# Fitting a minibinder to an MxaD family protein

This site posed the problem of covering a largely nonpolar surface with charged and polar groups around its edges. The target, an MxaD family protein from Pseudomonadales, presented a helix and neighbouring loops to a helical binder of 72 residues.

Target sequence: MEEVTVRQTFPHAAAKVWQITGDFGGLKNWLPGVVSCTVQGEGARDQGGNALRVVQLLDGSVARESLESFDATRMHYVYAIKEAKGFSPEQQFSASFQVSPLAPDGCEVIWIARFSVPGDLSQEKIDKARQRVVQMYQFFLGHLATVL

Starting binder: SEDEAIDIRIVMAVEFLFPDMPPEDKEELKKILFEAKDKYREKYKGLSRKERIRKLSEELFEIQQEFYKERQ

Predicted complex (target, then binder):
Amino acid sequence: MEEVTVRQTFPHAAAKVWQITGDFGGLKNWLPGVVSCTVQGEGARDQGGNALRVVQLLDGSVARESLESFDATRMHYVYAIKEAKGFSPEQQFSASFQVSPLAPDGCEVIWIARFSVPGDLSQEKIDKARQRVVQMYQFFLGHLATVL
Amino acid sequence: SEDEAIDIRIVMAVEFLFPDMPPEDKEELKKILFEAKDKYREKYKGLSRKERIRKLSEELFEIQQEFYKERQ
């Protein structure tokens, strides 16, 4: 099981950043390349819910992501990719997204991806897969900075 | 610099928004977006930084969408 962590600080209050990023169906407001994002169902899976965000992307593909846990007090949620171009079900890709206040001001976003790779995948290909996720999250958080 | 940040964003957008696009098409799209950036930089020169980024993002989004449609 591979795990990748990306962190980025923002000169904004955590609550402001969470207002934008903590809206599970609000990806169009801050994530680049989103044509539309709608939520089917409601509530996090770990609390008996079935919320699924359906994301239409610039390349014509559709991603489907389930809400696994949601904690507004911690400004933290977990999602899993159920369907997306370039992601196979065997990867069991999931991620946590957290906004944390920083003293004396500002906040830090902490985005952690977890996924499996094929057992026969070379270390070079594993490292490339990890770096691709790092670069993707850095790109997304760079775009978030432009909308705040 | 602002130009360097925009260039990096164009490269990353092509790589992450169109992961299965053939490499030659990715390079062609990057060239088109770089040329469009130069055109629209002058068009939006008098706007605030935030407004320039927003307007440019809208123009580049449309170019990317049309490019993809043409190659389906």
């Amino acid at each position: 099981m591979e795990e990748v962590t990306v962190r980025q600080t923002f000169p904004h209050a955590a609550a402001k950043v969470w207002q934008i990023t903590g809206d599970f169906g609000g990806l169009k407001n801050w994530l680049p390349g989103v044509v539309s994002c709608t939520v089917q169902g409601e509530g996090a899976r770990d609390q008996g819910g079935n919320a699924l965000r359906v994301v239409q992307l610039l390349d014509g593909s559709v991603a489907r992501e389930s809400l696994e846990s949601f904690d507004a007090t911690r400004m933290h949620y977990v999602y899993a990719i159920k369907e997306a171009k370039g992601f196979s079900p065997e990867q069991q890709f999931s991620a946590s997204f957290q906004v944390s206040p920083l003293a004396p001001d500002g906040c830090e976003v902490i985005w952690i991806a977890r996924f499996s790779v094929p057992g026969d995948l070379s270390q070079e290909k594993i490292d490339k897969a990890r770096q691709r996720v790092v670069q993707m999250y850095q790109f997304f958080l760079g775009h978030l900075a432009t909308v705040l | 610099s602002e130009d360097e940040a925009i260039d990096i964003r164009i490269v990353m957008a092509v790589e992450f928004l169109f992961p299965d696009m053939p490499p030659e098409d990715k390079e062609e799209l990057k060239k088109i977006l770089f040329e469009a950036k130069d055109k629209y930089r002058e068009k939006y020169k008098g706007l605030s930084r935030k407004e320039r980024i927003r307007k440019l993002s809208e123009e580049l989004f449309e170019i990317q969408q049309e490019f993809y449609k043409e190659r389906q």

Binder helix 1 lay against target R132, Q135, M136 and F139, while the following loop and helix 3 reached target L58 and D59. All structures and binding effects here were computed, and none was measured. Each round mutated the baseline, meaning the best design up to that point.

## The target helix and the L58 loop

Round 1 made F16M in binder helix 1, where the phenylalanine lay against target R132, Q135, M136 and F139. Computed binding went up, and the mutation was kept. M16 held all those contacts except R132. A flexible hydrophobic chain may have fitted this helical surface more easily than a rigid ring.

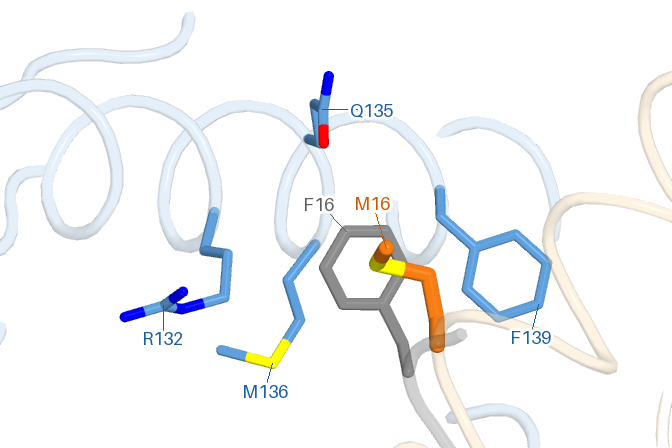
F16M beside target R132, Q135, M136 and F139, with the old side chain gray, the new one orange and target residues blue. Throughout, dashed lines are the polar contacts of just the one model drawn; the discussion ignores those that don't recur across predictions.

In round 2, Q64M replaced a helix 3 glutamine that rested on target L58. This was predicted to be beneficial and joined the baseline. M64 only grazed L58, although binder F61 shifted from target G33 and V34 to P32. The contacts offered no clear explanation for the gain.

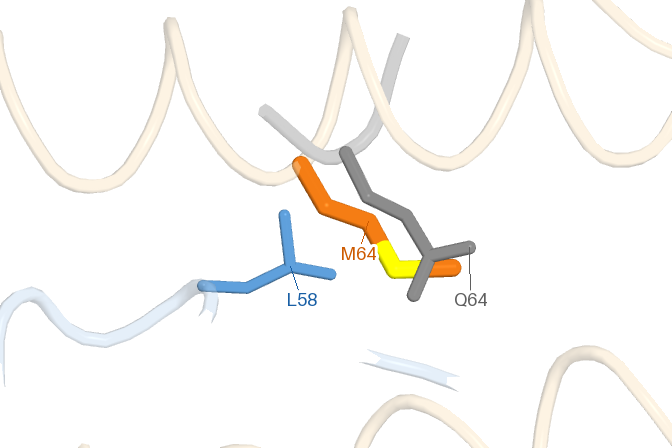
Q64M beside target L58.

## The P32 loop and the polar rim

Binder L17, at the end of helix 1, touched target G33 and F139 before round 3 introduced L17W. The result was a large predicted loss. The tryptophan hydrogen-bonded to the P32 backbone and reached L57, L58 and F140, but left F139, and binder D20 lost its salt bridge to target K85. The bulky ring probably disturbed the fit despite its wider reach.

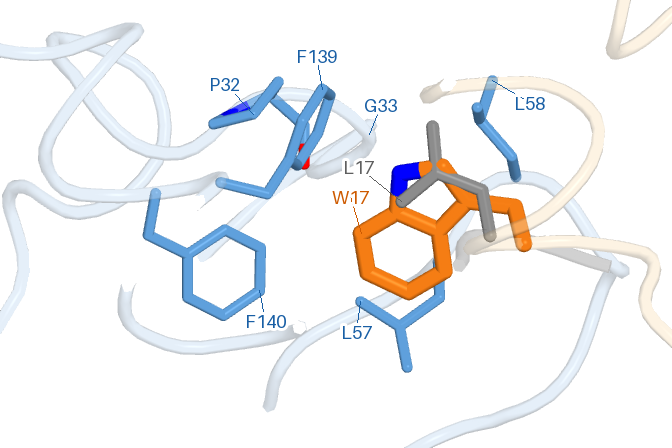
L17W among target P32, G33, L57, L58, F139 and F140.

Round 4 tried D20N, at the loop aspartate paired with target K85. Computed binding went down. Asparagine is similar in size but uncharged, and it scarcely met the lysine, suggesting that the negative charge was what mattered.

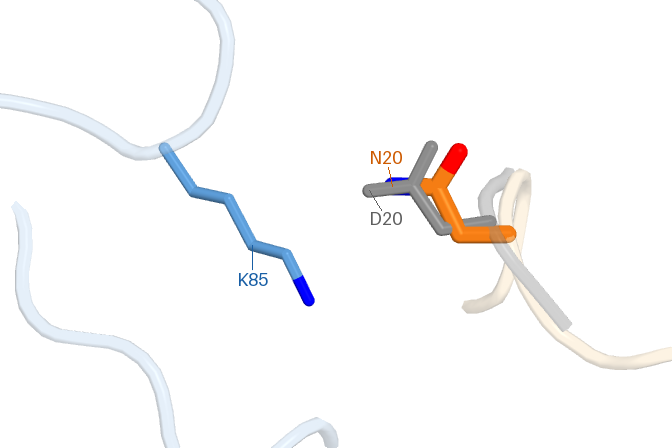
D20N beside target K85.

R9Y/M64Q/Y68H came together in round 5. Binder R9 lightly touched target F139 and M64 brushed L58, while Y68 lay on D59 and hydrogen-bonded to its backbone. The combination was predicted to be strongly deleterious. The variant could not be placed reliably on the target, so neither new contacts nor individual blame could be assigned.

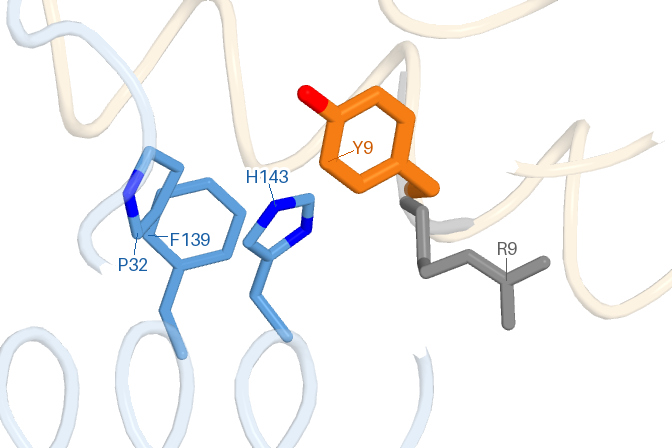
R9Y, overlaid on the earlier design's pose, near target P32, F139 and H143.

## Around D59 and F139

Round 6 introduced F18L in the binder loop, where the ring contacted target L58 and D59. A predicted gain made this the new baseline. L18 touched only D59, but neighbouring L17 picked up target P32 and L58, and R9 met H143. Removing the ring may have let helix 1 settle more closely.

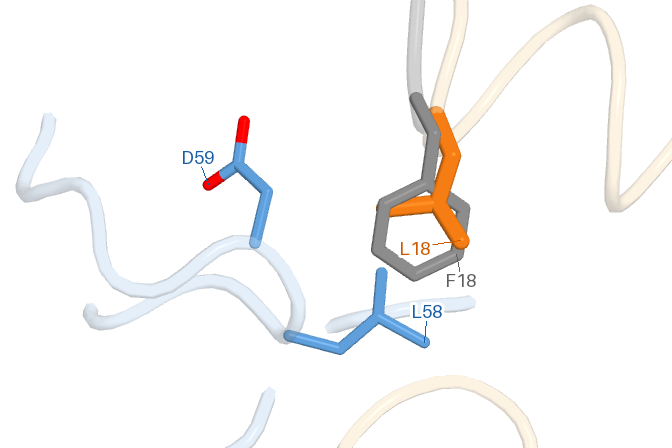
F18L beside target L58 and D59.

In round 7, M12Q changed a helix 1 methionine lying on target F139. It was predicted to be neutral and was not adopted. Glutamine kept the contact, so this position apparently accepted a polar chain of similar length.

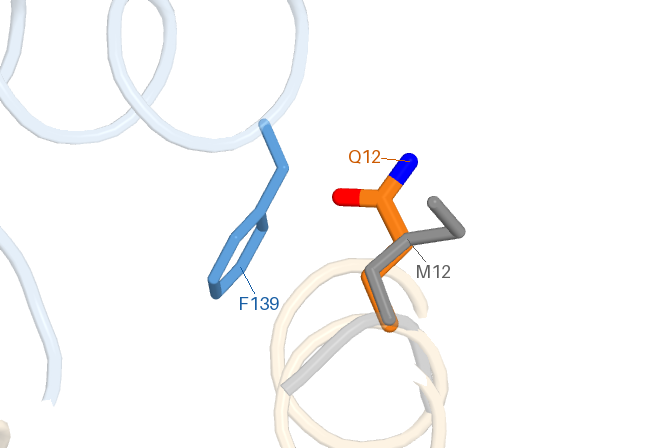
M12Q beside target F139.

Round 8 made Y68K in helix 3, where the tyrosine now rested on target D59 and hydrogen-bonded to K85. Computed binding went down sharply. K68 still touched D59, but the hydrogen bond disappeared and binder F61 left target P32 and H143. Lysine might seem a natural partner for aspartate, yet it lacks the ring's flat surface and may have been repelled by K85.

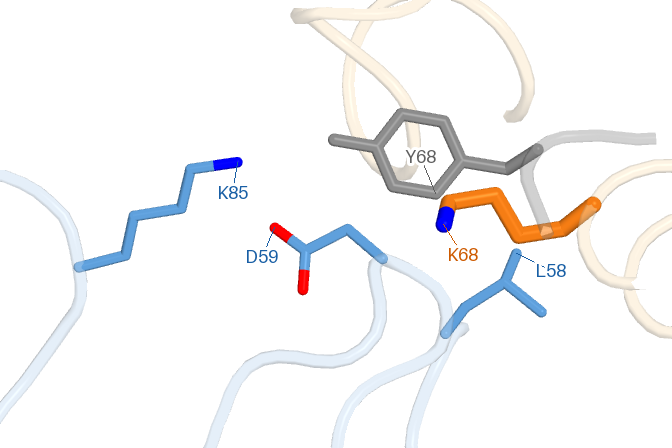
Y68K near target L58, D59 and K85.

M16S, in round 9, shortened the binder side chain spanning target Q135, M136 and F139. The mutation was predicted to be deleterious. Serine no longer reached Q135, and the binder also lost the contacts of R9 with H143 and L17 with L58. It was probably too small and polar to cover this patch.

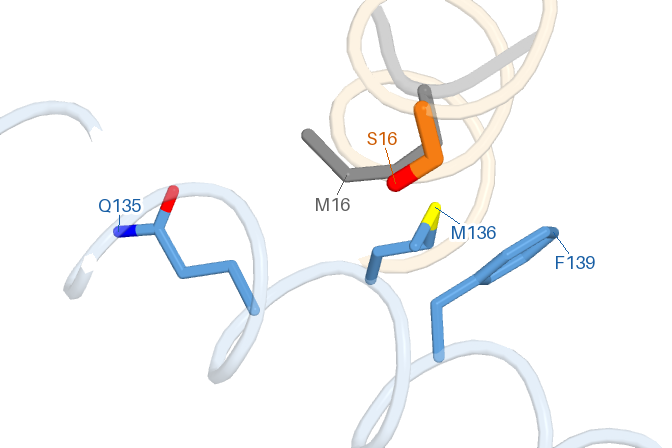
M16S beside target Q135, M136 and F139.

Round 10 combined M12R/M16I/Q65L. Binder M12 had touched target F139, M16 had covered Q135, M136 and F139, and Q65 had leaned on L58. Together the mutations gave a predicted loss. R12 stayed on F139, but I16 missed Q135, L65 hardly reached L58, and Y68 traded its hydrogen bond with K85 for one to the D59 backbone. No single mutation could be held responsible.

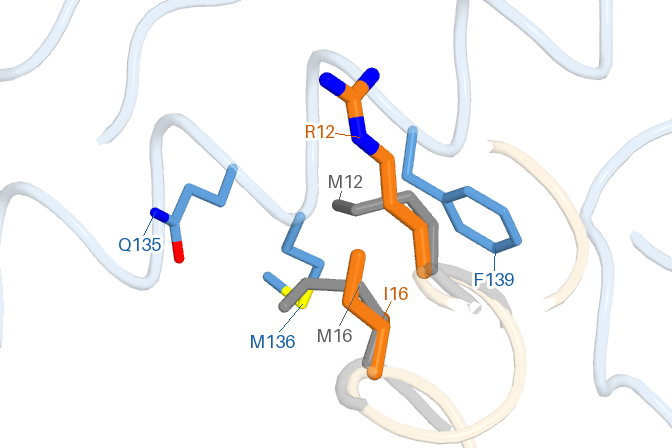
M16I and M12R near target Q135, M136 and F139.

## Between P32 and L58

By round 11, which tested L17Q, the binder leucine contacted target P32, G33, L58 and F139. The predicted loss was large. Glutamine hydrogen-bonded to the P32 backbone but gave up L58, while binder F61 again left P32 and H143. The hydrogen bond probably could not repay the cost of burying an amide among nonpolar groups.

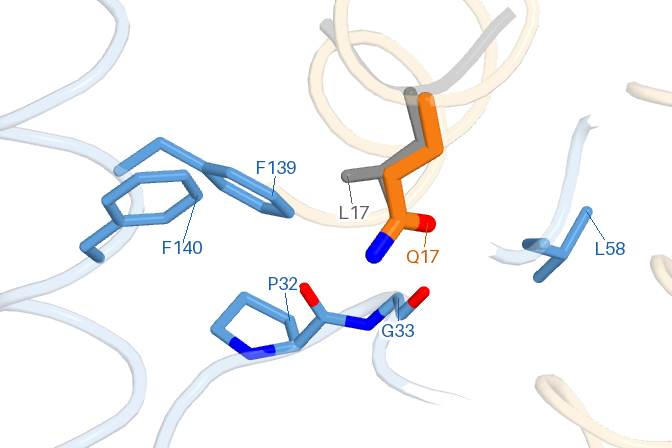
L17Q among target P32, G33, L58, F139 and F140.

Round 12 put L17I into the same hollow. Computed binding went down here too, though less steeply. Isoleucine retained all of leucine's partners, while Y68 lost its hydrogen bond to K85. Alongside the tryptophan and glutamine results, this suggested that shape, down to where the chain branches, mattered as well as hydrophobicity.

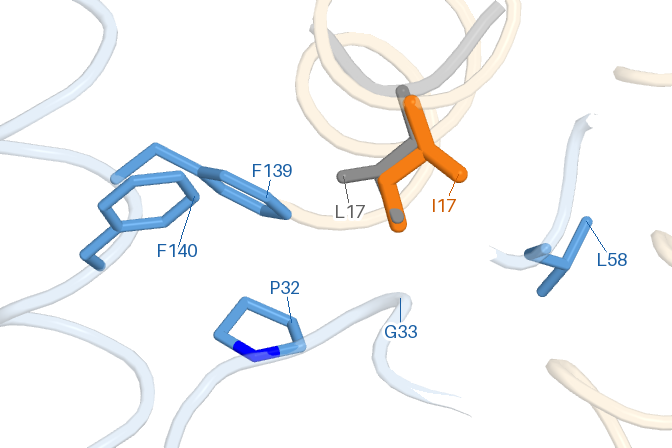
L17I among target P32, G33, L58, F139 and F140.

In round 13, Q65N removed one methylene from the helix 3 glutamine resting on target L58. That was predicted to be strongly deleterious. N65 made only glancing contact with L58, binder L17 lost it altogether, and Y68 switched from K85 to the D59 backbone. Reach seemed important here, and asparagine's poorer fit in helices may have contributed.

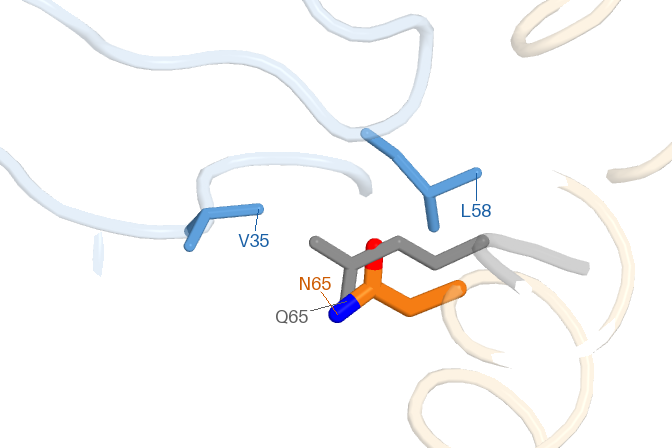
Q65N near target V35 and L58.

## Helix 3 and the H143 end of the site

Round 14 brought together M16I/S57F/Q65K. Binder M16 covered target Q135, M136 and F139, S57 just skimmed H143, and Q65 touched L58. Computed binding went up, and all three mutations entered the baseline. I16 and K65 preserved their predecessors' contacts, while F57 settled against H143 and binder R9 lost its hold on that histidine. The new ring contact was a plausible source of the gain, but no variant isolated it. M16I had now appeared in both a predicted loss and a predicted gain, leaving its own effect unresolved.

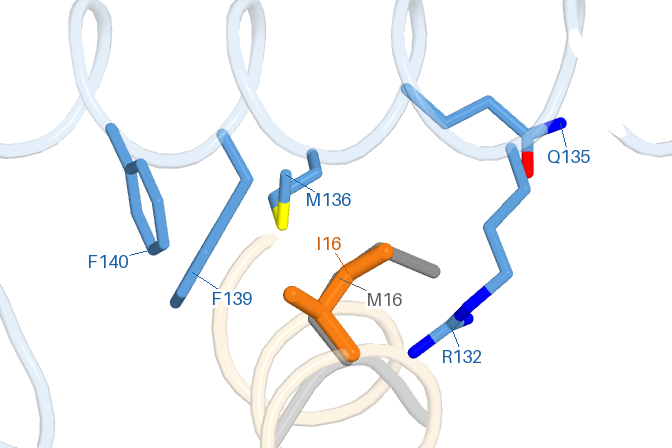
M16I near target R132, Q135, M136, F139 and F140.

R54Q, in round 15, altered a helix 3 arginine with no consistent target partner. The prediction was neutral, so the baseline stood. Q54 touched target V147, as did binder K50, which also hydrogen-bonded to its backbone. These peripheral contacts were perhaps too exposed to add much.

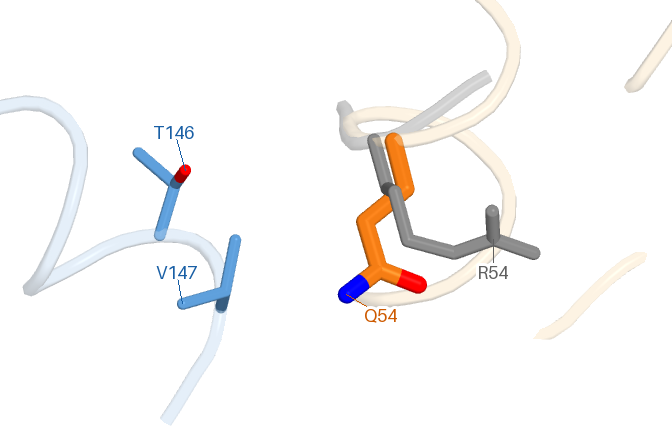
R54Q near target T146 and V147.

Round 16 made F61Y, adding a hydroxyl to the binder ring that contacted target P32 and H143. A predicted loss followed. Tyrosine kept both partners and added L58, but binder I53 came away from T146. The hydroxyl may have been awkward to bury, nudging helix 3 out of place.

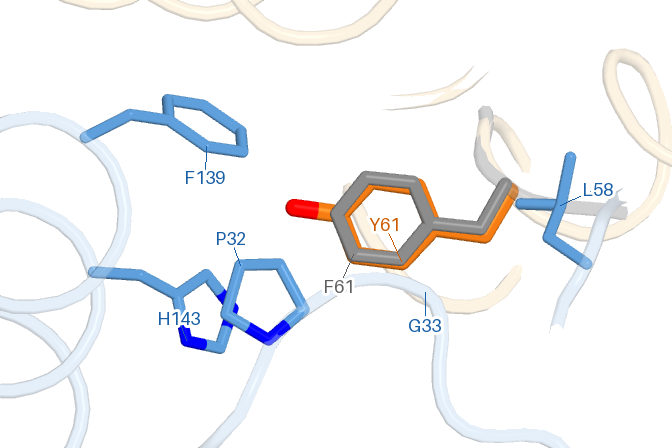
F61Y among target P32, G33, L58, F139 and H143.

Round 17 applied A13K/L17M/F61N. Binder A13 sat on target F139, L17 on P32, G33 and F139, and F61 on P32 and H143. Computed binding went down steeply, and no dependable pose emerged. Changing three central nonpolar residues, two to charged or polar ones, probably disrupted the packing, though their effects could not be separated.

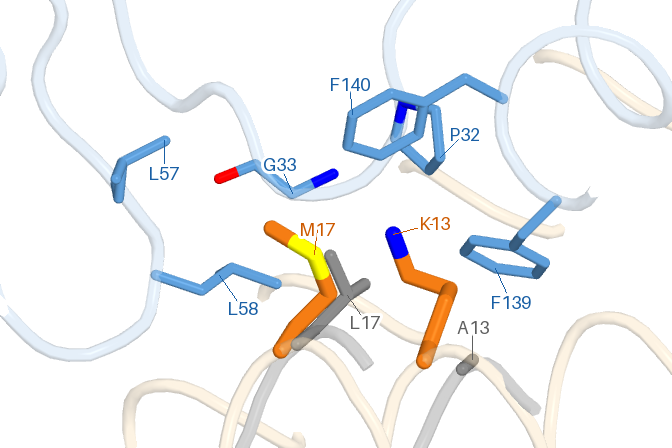
L17M and A13K near target P32, G33, L57, L58, F139 and F140.

## The whole interface

The best design came from round 14 and carried F16I/F18L/S57F/Q64M/Q65K relative to the start. Its predicted binding was far better, and its interface was modelled with confidence.

Final binder: SEDEAIDIRIVMAVEILLPDMPPEDKEELKKILFEAKDKYREKYKGLSRKERIRKLFEELFEIMKEFYKERQ

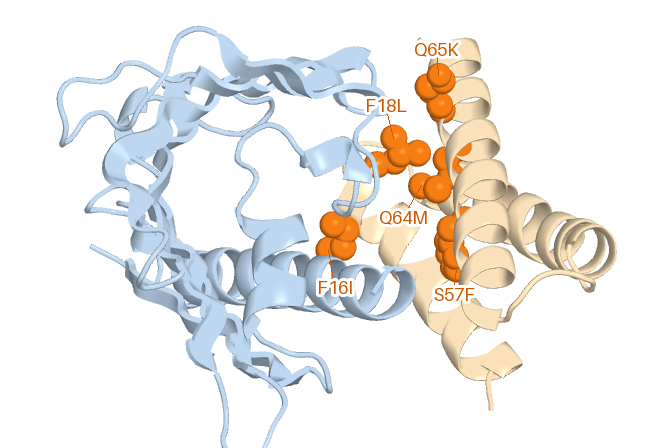
The final complex, with the target pale blue, the binder pale orange and side chains that differ from the start as orange spheres.

The predictions favored a closely fitted nonpolar centre: leucine at binder position 17 against target P32, G33 and F139, and phenylalanine at 61 against P32 and H143. Position 16 suited a medium-sized hydrophobic chain over Q135, M136 and F139, and leucine was preferred to phenylalanine at 18. A13 on F139 and F57 on H143 belonged to the best design, though neither was tested alone.

Around that centre, the predictions favored methionine at 64, a long chain such as glutamine or lysine at 65 to reach target L58, a negative charge at 20 for K85, and tyrosine at 68 across D59 and K85. Positions 12 and 54 tolerated glutamine. The changes to avoid were bulk, polarity or altered branching at 17, a hydroxyl on the ring at 61, short polar chains at 16 or 65, loss of charge at 20, and lysine at 68.